# Tuning a nanobody against ribonuclease VapC

The target is ribonuclease VapC from Actinomycetes, a member of a family of RNA-cleaving bacterial toxins. The binding site is largely helical, and the binder is a 116-residue nanobody.

Target sequence: MIIADTNVVSELMRREPDGAVVAWSEALARHEVGITAITVEEIERGIGRLPQGHRRDDLARRWQSIIDHHADGVLPYDESAARATARLLVKAEAAGRTISLADAEIAGICLALASDLATRNVKDFRDIEGLTVIDPWLT

Starting nanobody: QVQLVESGGGLVQPGGRLRLSCAASGFTFKYAIMQWYRQSPGTERELVAAIEVRTGKTDYGDSVKGRFTISRDNAKTTVYLEMNSLKPEDTATYYCSALILGRDYWGRGTQVTVSS

Predicted starting complex, target first:
Amino acid sequence: MIIADTNVVSELMRREPDGAVVAWSEALARHEVGITAITVEEIERGIGRLPQGHRRDDLARRWQSIIDHHADGVLPYDESAARATARLLVKAEAAGRTISLADAEIAGICLALASDLATRNVKDFRDIEGLTVIDPWLT
Amino acid sequence: QVQLVESGGGLVQPGGRLRLSCAASGFTFKYAIMQWYRQSPGTERELVAAIEVRTGKTDYGDSVKGRFTISRDNAKTTVYLEMNSLKPEDTATYYCSALILGRDYWGRGTQVTVSS
């Protein structure tokens, strides 16, 4: 399974998404791609900040179509993910590296599920031991 | 391959009724949001109605609320638009649309003309 970072999900919601990202997503069976509860919070917060209107409503419907596809499988930030997140944060601190809590939590879910991460921000994740990172923009 | 085939358009008098159908194939119908859009020449497409196939939740454009009803038949993978109390301003090409994983897919459209 491949877990899509928030920036990958956001790209697929655009009116004219990057062709490489679209091709990447279409090459995968739909059950092979997961989204995390962290991404749910980030997307819904972003939509909620938009003024009431057709643009907000359109984005909300696009987002709902993604959630409906994952109805059985939005990936939780559970105890196993939290333990993995703690370990990678301690390692990042010891190495003098900064990673946001949201990014660390997404990575922790990936590690707990032995799953690869798809993201635009490869450099933010590439030094995390045991995590394979895919850049859909370079496919 | 996603296919959306609209039918049921035609000429109708003001105050009349019409039922549009959209036969869908090439995707998992349950997970889609199915929509009707319409467009008159020289205008942008506008949302008429939407249905979340999984839950049956619906939404409507302000100009058609109370007059139009969207529904689906899961066994036939078909979406319907029941149009009542039709007005000349409802004259447009009506397009079936599927939202699947955040992306739009479109049918070819069917013409509805409301005229005396």

Residues are numbered sequentially along each chain, without an antibody numbering scheme. Every structure and effect on binding here is a computed estimate, and none is measured.

At the start, the nanobody's CDR1 and CDR2 loops face the target helix carrying R61, Q64, S65, D68 and H69. CDR3 meets the same helix and reaches across to target V22 and E26. Each candidate carries substitutions in the best nanobody so far, the parent, and is compared with it.

## The target helix and the CDR3 loop

Our calculations indicate that I33->F, R54->K and L101->M together disfavor complex formation. F33 and M101 keep their predecessors' partners, but K54 in CDR2 loses the salt bridge to target D68, and binder Y31 and E52 also slip away from D68. This looser edge may explain the result, though no single substitution can be blamed. The parent stays.

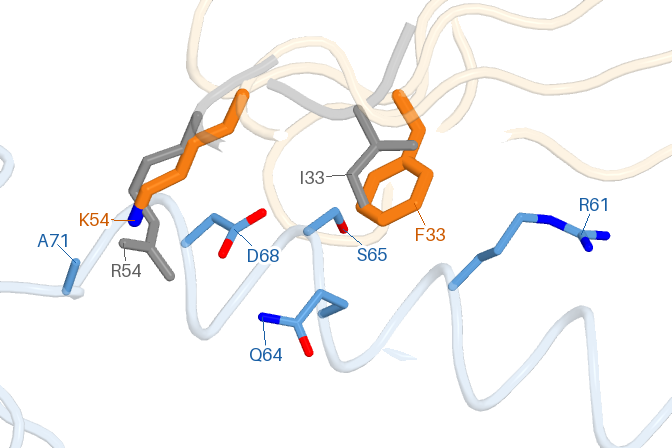
I33->F and R54->K near target R61, Q64, S65 and D68, with old side chains gray, new ones orange and target residues blue. These views use one predicted model apiece and draw its polar contacts as dashes; the discussion ignores those that don't recur across predictions.

With G102->F, the modelled complex seems far more loosely bound. In the parent, this CDR3 glycine hydrogen-bonds through its backbone to target R62 and S65, whereas the candidate cannot be placed reliably. Such a close backbone approach probably suits a residue with no side chain.

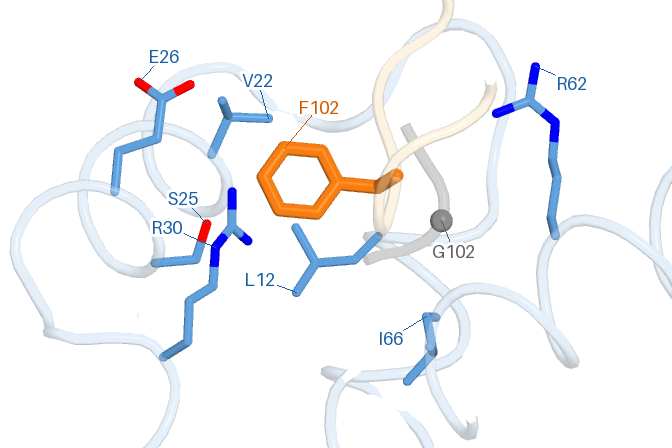
G102->F among target L12, S25, R62 and I66.

The predicted effect of I33->S, G102->D and R103->I on target engagement is a large reduction. The candidate has no dependable pose. It gives up the glycine, the isoleucine lying against target R61, Q64 and S65, and the arginine paired with target E26, so their costs cannot be separated.

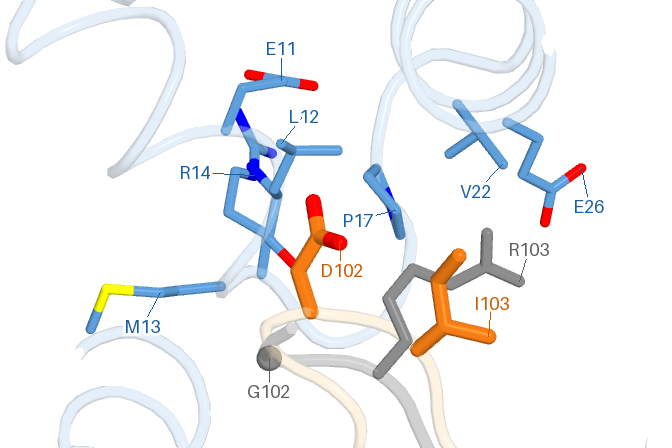
G102->D and R103->I overlaid on the parent's pose, near target L12, V22 and E26.

What R103->E does, in the model, is sharply reduce binding. The parent's arginine rests against target V22 and forms a salt bridge with E26. Glutamate would bring like charges together, a plausible reason why no convincing complex emerges.

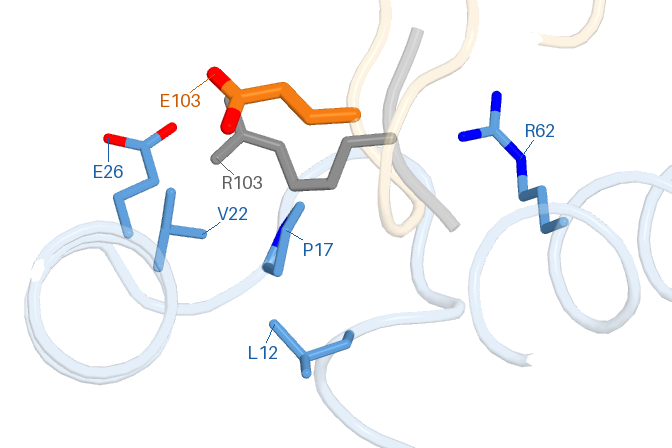
R103->E beside target V22, E26 and R62.

Calculations indicate that I100->N strongly disfavors complex formation. This CDR3 isoleucine only grazes target S65, while asparagine gains a hydrogen bond to target H69, so the contacts do not explain the loss. Perhaps isoleucine supports the loop's shape.

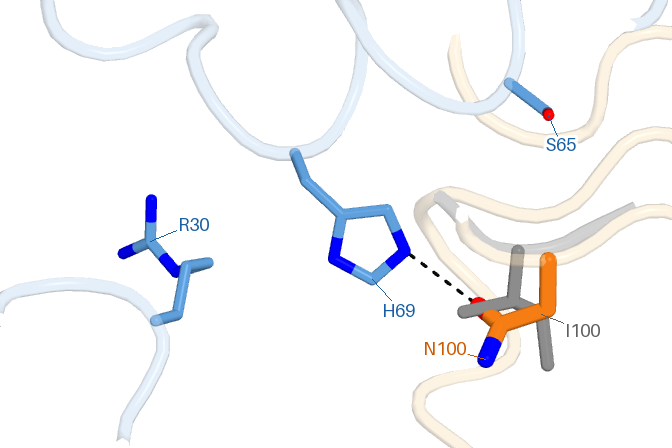
I100->N near target R30, S65 and H69.

## Around target D68 and H69

With Y31->S, the predicted complex seems about as tightly bound as the parent's. The CDR1 tyrosine lies against target D68 and H69, while serine merely brushes them and S65. The ring appears dispensable, but removing it brings no gain, and the parent is kept.

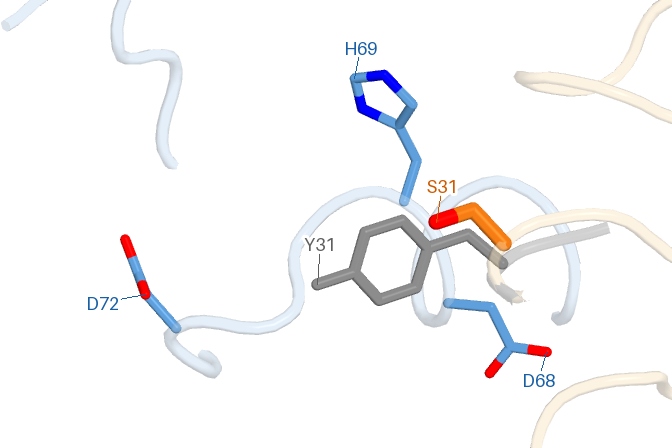
Y31->S beside target D68, H69 and D72.

For R54->S, L99->D and G102->A, computed engagement falls far below the parent's, and the binding pose is uncertain. The substitutions remove the arginine that pairs with target D68, put a charge where leucine leans on target R61 and R62, and add a methyl group at the glycine. Any of these could contribute.

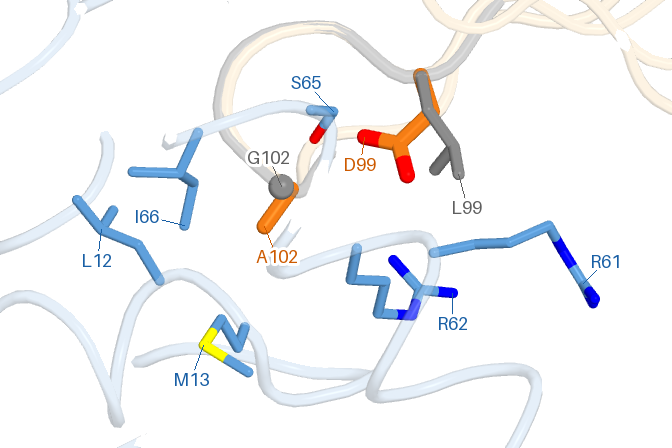
G102->A and L99->D overlaid on the parent's pose, near target R61, R62, S65 and I66.

Together, L99->Y, L101->F and Y105->V are predicted to reduce binding. Y99 hydrogen-bonds to the backbone of target L12, and F101 reaches beyond H69 to target L12, S25, I66 and H70, while V105 loses a faint contact with target E26.

Other contacts shift too: binder Y31 gains a backbone hydrogen bond to target S65, but binder Q35 loses its bond to target R61 and I33 leaves target Q64. New contacts can come at the expense of existing ones, and this combination is dropped.

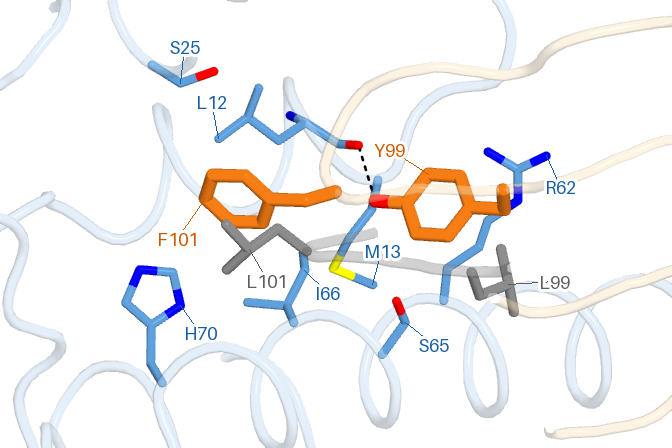
L101->F and L99->Y among target L12, R62, S65, I66 and H70.

Our calculations indicate that E52->R is roughly neutral toward complex formation. The CDR2 glutamate sits close to the like-charged target D68. Arginine turns that into a salt bridge and still touches target Q64, yet the better charge match yields no clear benefit. E52 stays.

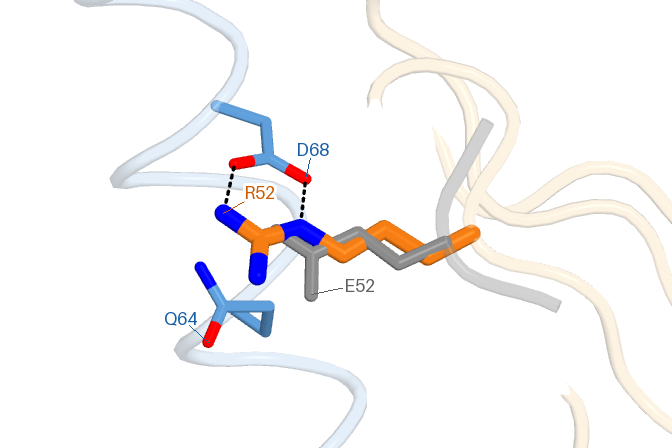
E52->R beside target Q64 and D68.

## CDR3 and the surface from target L12 to H70

With L101->F alone, the modelled complex seems more tightly bound. Leucine contacts only target H69, whereas phenylalanine also meets L12, S25, I66 and H70, and binder Y105 gains a hydrogen bond to target E26. The larger ring probably covers a partly hydrophobic patch more fully.

This candidate becomes the parent. Its success suggests that the earlier combination suffered from the accompanying substitutions at 99 or 105.

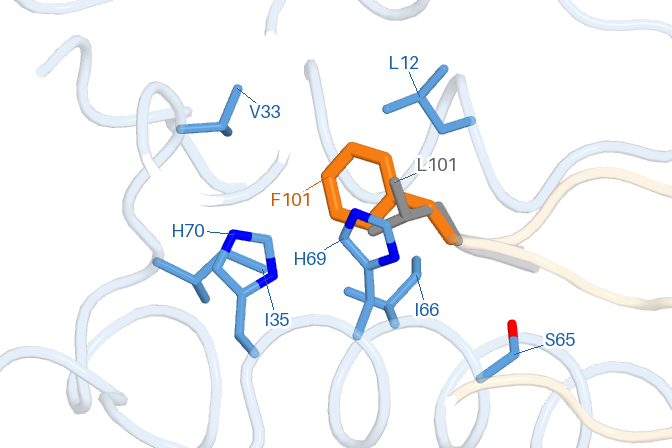
L101->F among target L12, V33, I66, H69 and H70.

Under E52->N, F101->W and Y105->N, predicted engagement is comparable to the new parent's. W101 covers a similar patch, adding target R30 and V33 and hydrogen-bonding to H70. Meanwhile, N52 hardly reaches target Q64 and D68, and N105 loses the bond to target E26. Gains and losses may cancel, or all may be small. None of these substitutions is kept.

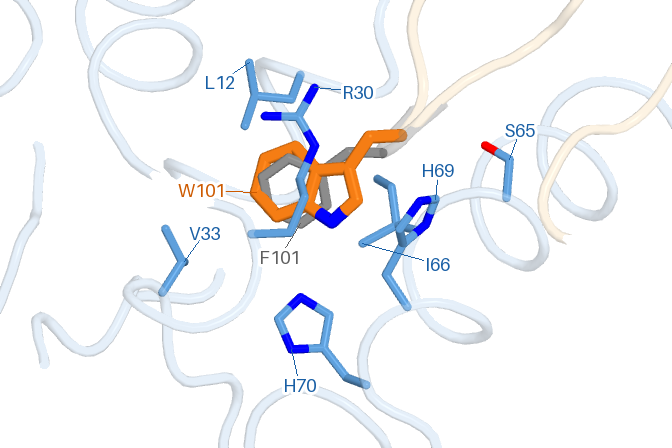
F101->W among target L12, R30, V33, I66, H69 and H70.

What I33->L, E52->D and I100->L do, by prediction, is greatly weaken binding, leaving no trustworthy pose. Each looks conservative, but leucine branches differently from isoleucine, and aspartate is shorter than glutamate. The fit against target R61, Q64, S65 and D68, or the shape of CDR3, may depend on such details.

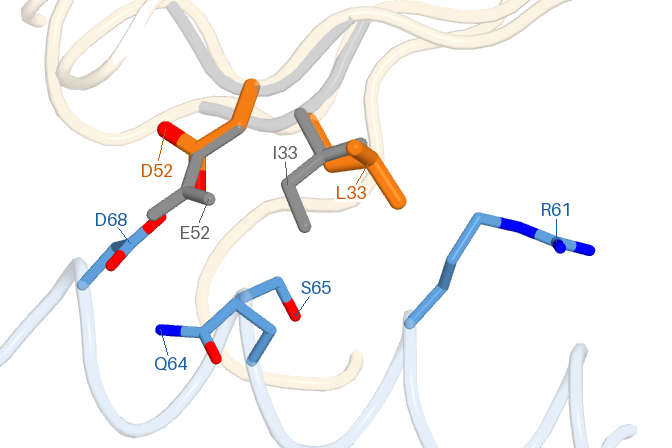
I33->L and E52->D overlaid on the parent's pose, near target R61, Q64, S65 and D68.

Calculations indicate that D104->W strongly disfavors complex formation. This CDR3 aspartate forms a salt bridge with target R62, which a bulky, neutral tryptophan cannot reproduce. That may be why the model fails to settle on a pose.

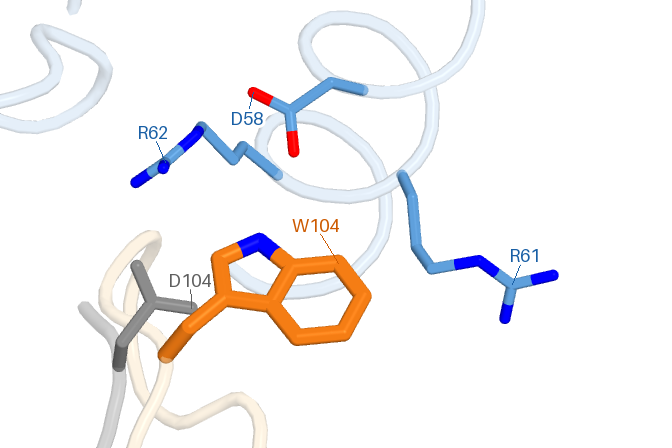
D104->W beside target D58, R61 and R62.

## CDR1, CDR2 and the flanks of CDR3

With Y31->N, R54->K and D59->E, the predicted complex seems more tightly bound. N31 keeps contact with target D68 and H69 while giving up R30 and A71, which tyrosine touches in the parent. K54 trades the salt bridge with target D68 for close contact and a hydrogen bond to its backbone.

In CDR2, D59 scarcely reaches target R61, but the longer E59 lies against it and forms a salt bridge, despite nearing the like-charged target D57. That extra reach is an appealing explanation, although no candidate isolates it. All three substitutions pass into the new parent.

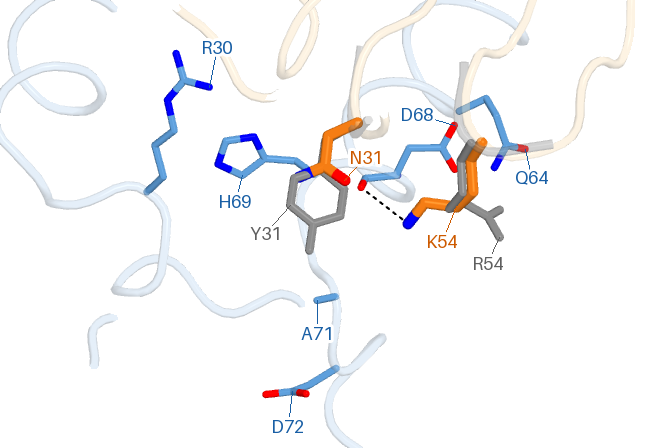
Y31->N and R54->K near target R30, D68, H69 and A71.

The computed effect of T28->W, E52->K and G102->Y on engagement is a steep decline. Position 28 in CDR1 makes no lasting contact either way. K52 pairs with target D68, and Y102 reaches target L12, S25 and I66.

However, residue 102 keeps only its backbone bond to target R62, with binder F101 now bonding to S65. Binder N31 leaves target D68 and H69, and K54 loses its hydrogen bond. The tyrosine may be displacing the nanobody, which would fit the other results at 102, but it is not tested alone.

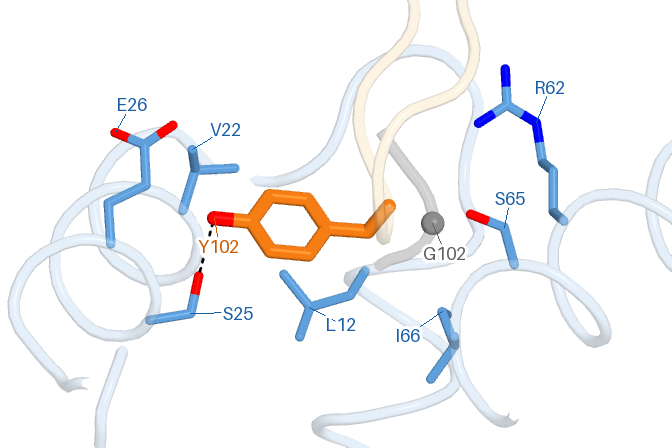
G102->Y among target L12, S25, R62, S65 and I66.

What Y105->N does, in the model, is leave binding about as it was. In this parent, the tyrosine only skims target E26, so asparagine loses little by making no stable contact. Y105 is retained.

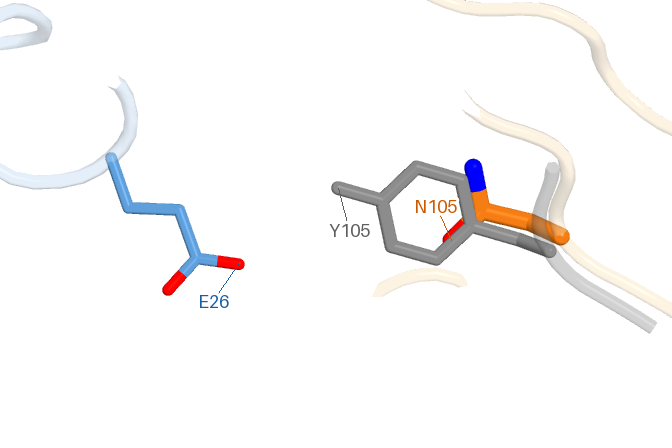
Y105->N near target E26.

Our calculations indicate that T28->L, E52->R and D104->L strongly disfavor complex formation. L28 gains contact with target R30, and R52 pairs with target D68. L104 still touches target R62 but cannot form the salt bridge, and the nanobody's framework residue L47 loses target R61. Since E52->R was neutral earlier and D104->W was costly, losing the aspartate is the likeliest cause.

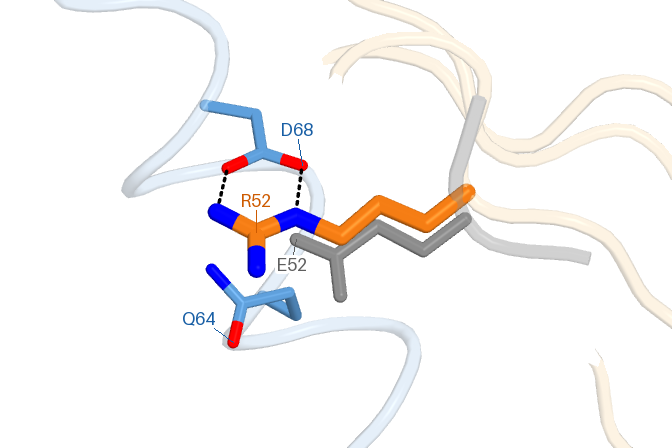
E52->R beside target Q64 and D68.

With I33->Y, the modelled complex seems far more loosely bound, and its geometry is uncertain. The CDR1 isoleucine nestles against target R61, Q64 and S65, where a long, hydroxyl-tipped ring presumably fits poorly. The parent stands.

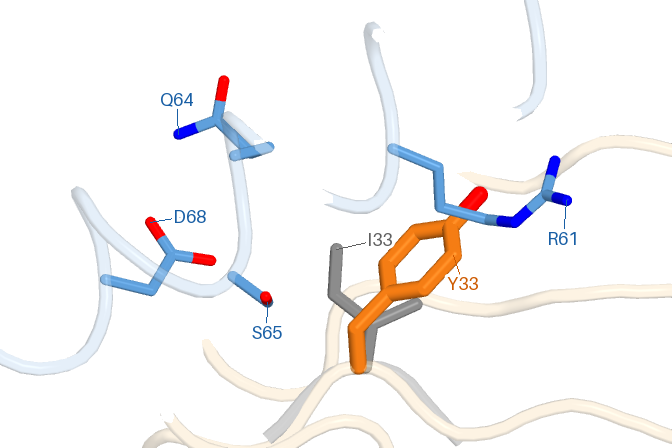
I33->Y overlaid on the parent's pose, near target R61, Q64, S65 and D68.

## The whole interface

The best design carries Y31->N, R54->K, D59->E and L101->F. It is predicted to bind better than the starting nanobody, and its interface is modelled with confidence.

Final nanobody: QVQLVESGGGLVQPGGRLRLSCAASGFTFKNAIMQWYRQSPGTERELVAAIEVKTGKTEYGDSVKGRFTISRDNAKTTVYLEMNSLKPEDTATYYCSALIFGRDYWGRGTQVTVSS

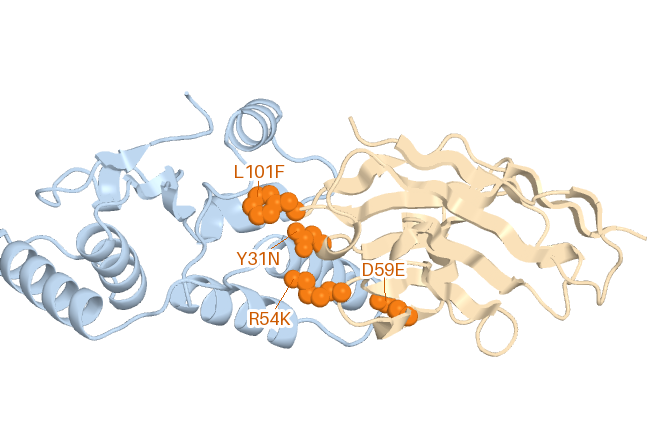
The final complex, with the target pale blue, the nanobody pale orange and the side chains that differ from the start as orange spheres.

The predictions favor a CDR3 with an aromatic residue at 101, covering target L12, V33, I66, H69 and H70. Phenylalanine gives the only gain traced to a single substitution, and tryptophan seems tolerated in combination. They also favor glycine at 102 for its backbone bonds to target R62 and S65, arginine at 103 opposite target E26, and aspartate at 104 opposite target R62.

Along the target helix, the models prefer isoleucine at binder position 33, with Q35, L47 and L99 gathered around target R61. E59 at R61, and N31 and K54 at target D68, are favored as a set. Binder positions 31 and 105 tolerate small polar residues, and 52 accepts either glutamate or arginine.

The changes to avoid, by these predictions, are adding a side chain at 102, removing or reversing the charges at 103 and 104, and replacing the isoleucines at 33 and 100, even though I100 makes little direct contact. An extra hydrogen bond or salt bridge is no assurance of better predicted binding, especially when existing contacts are lost along the way.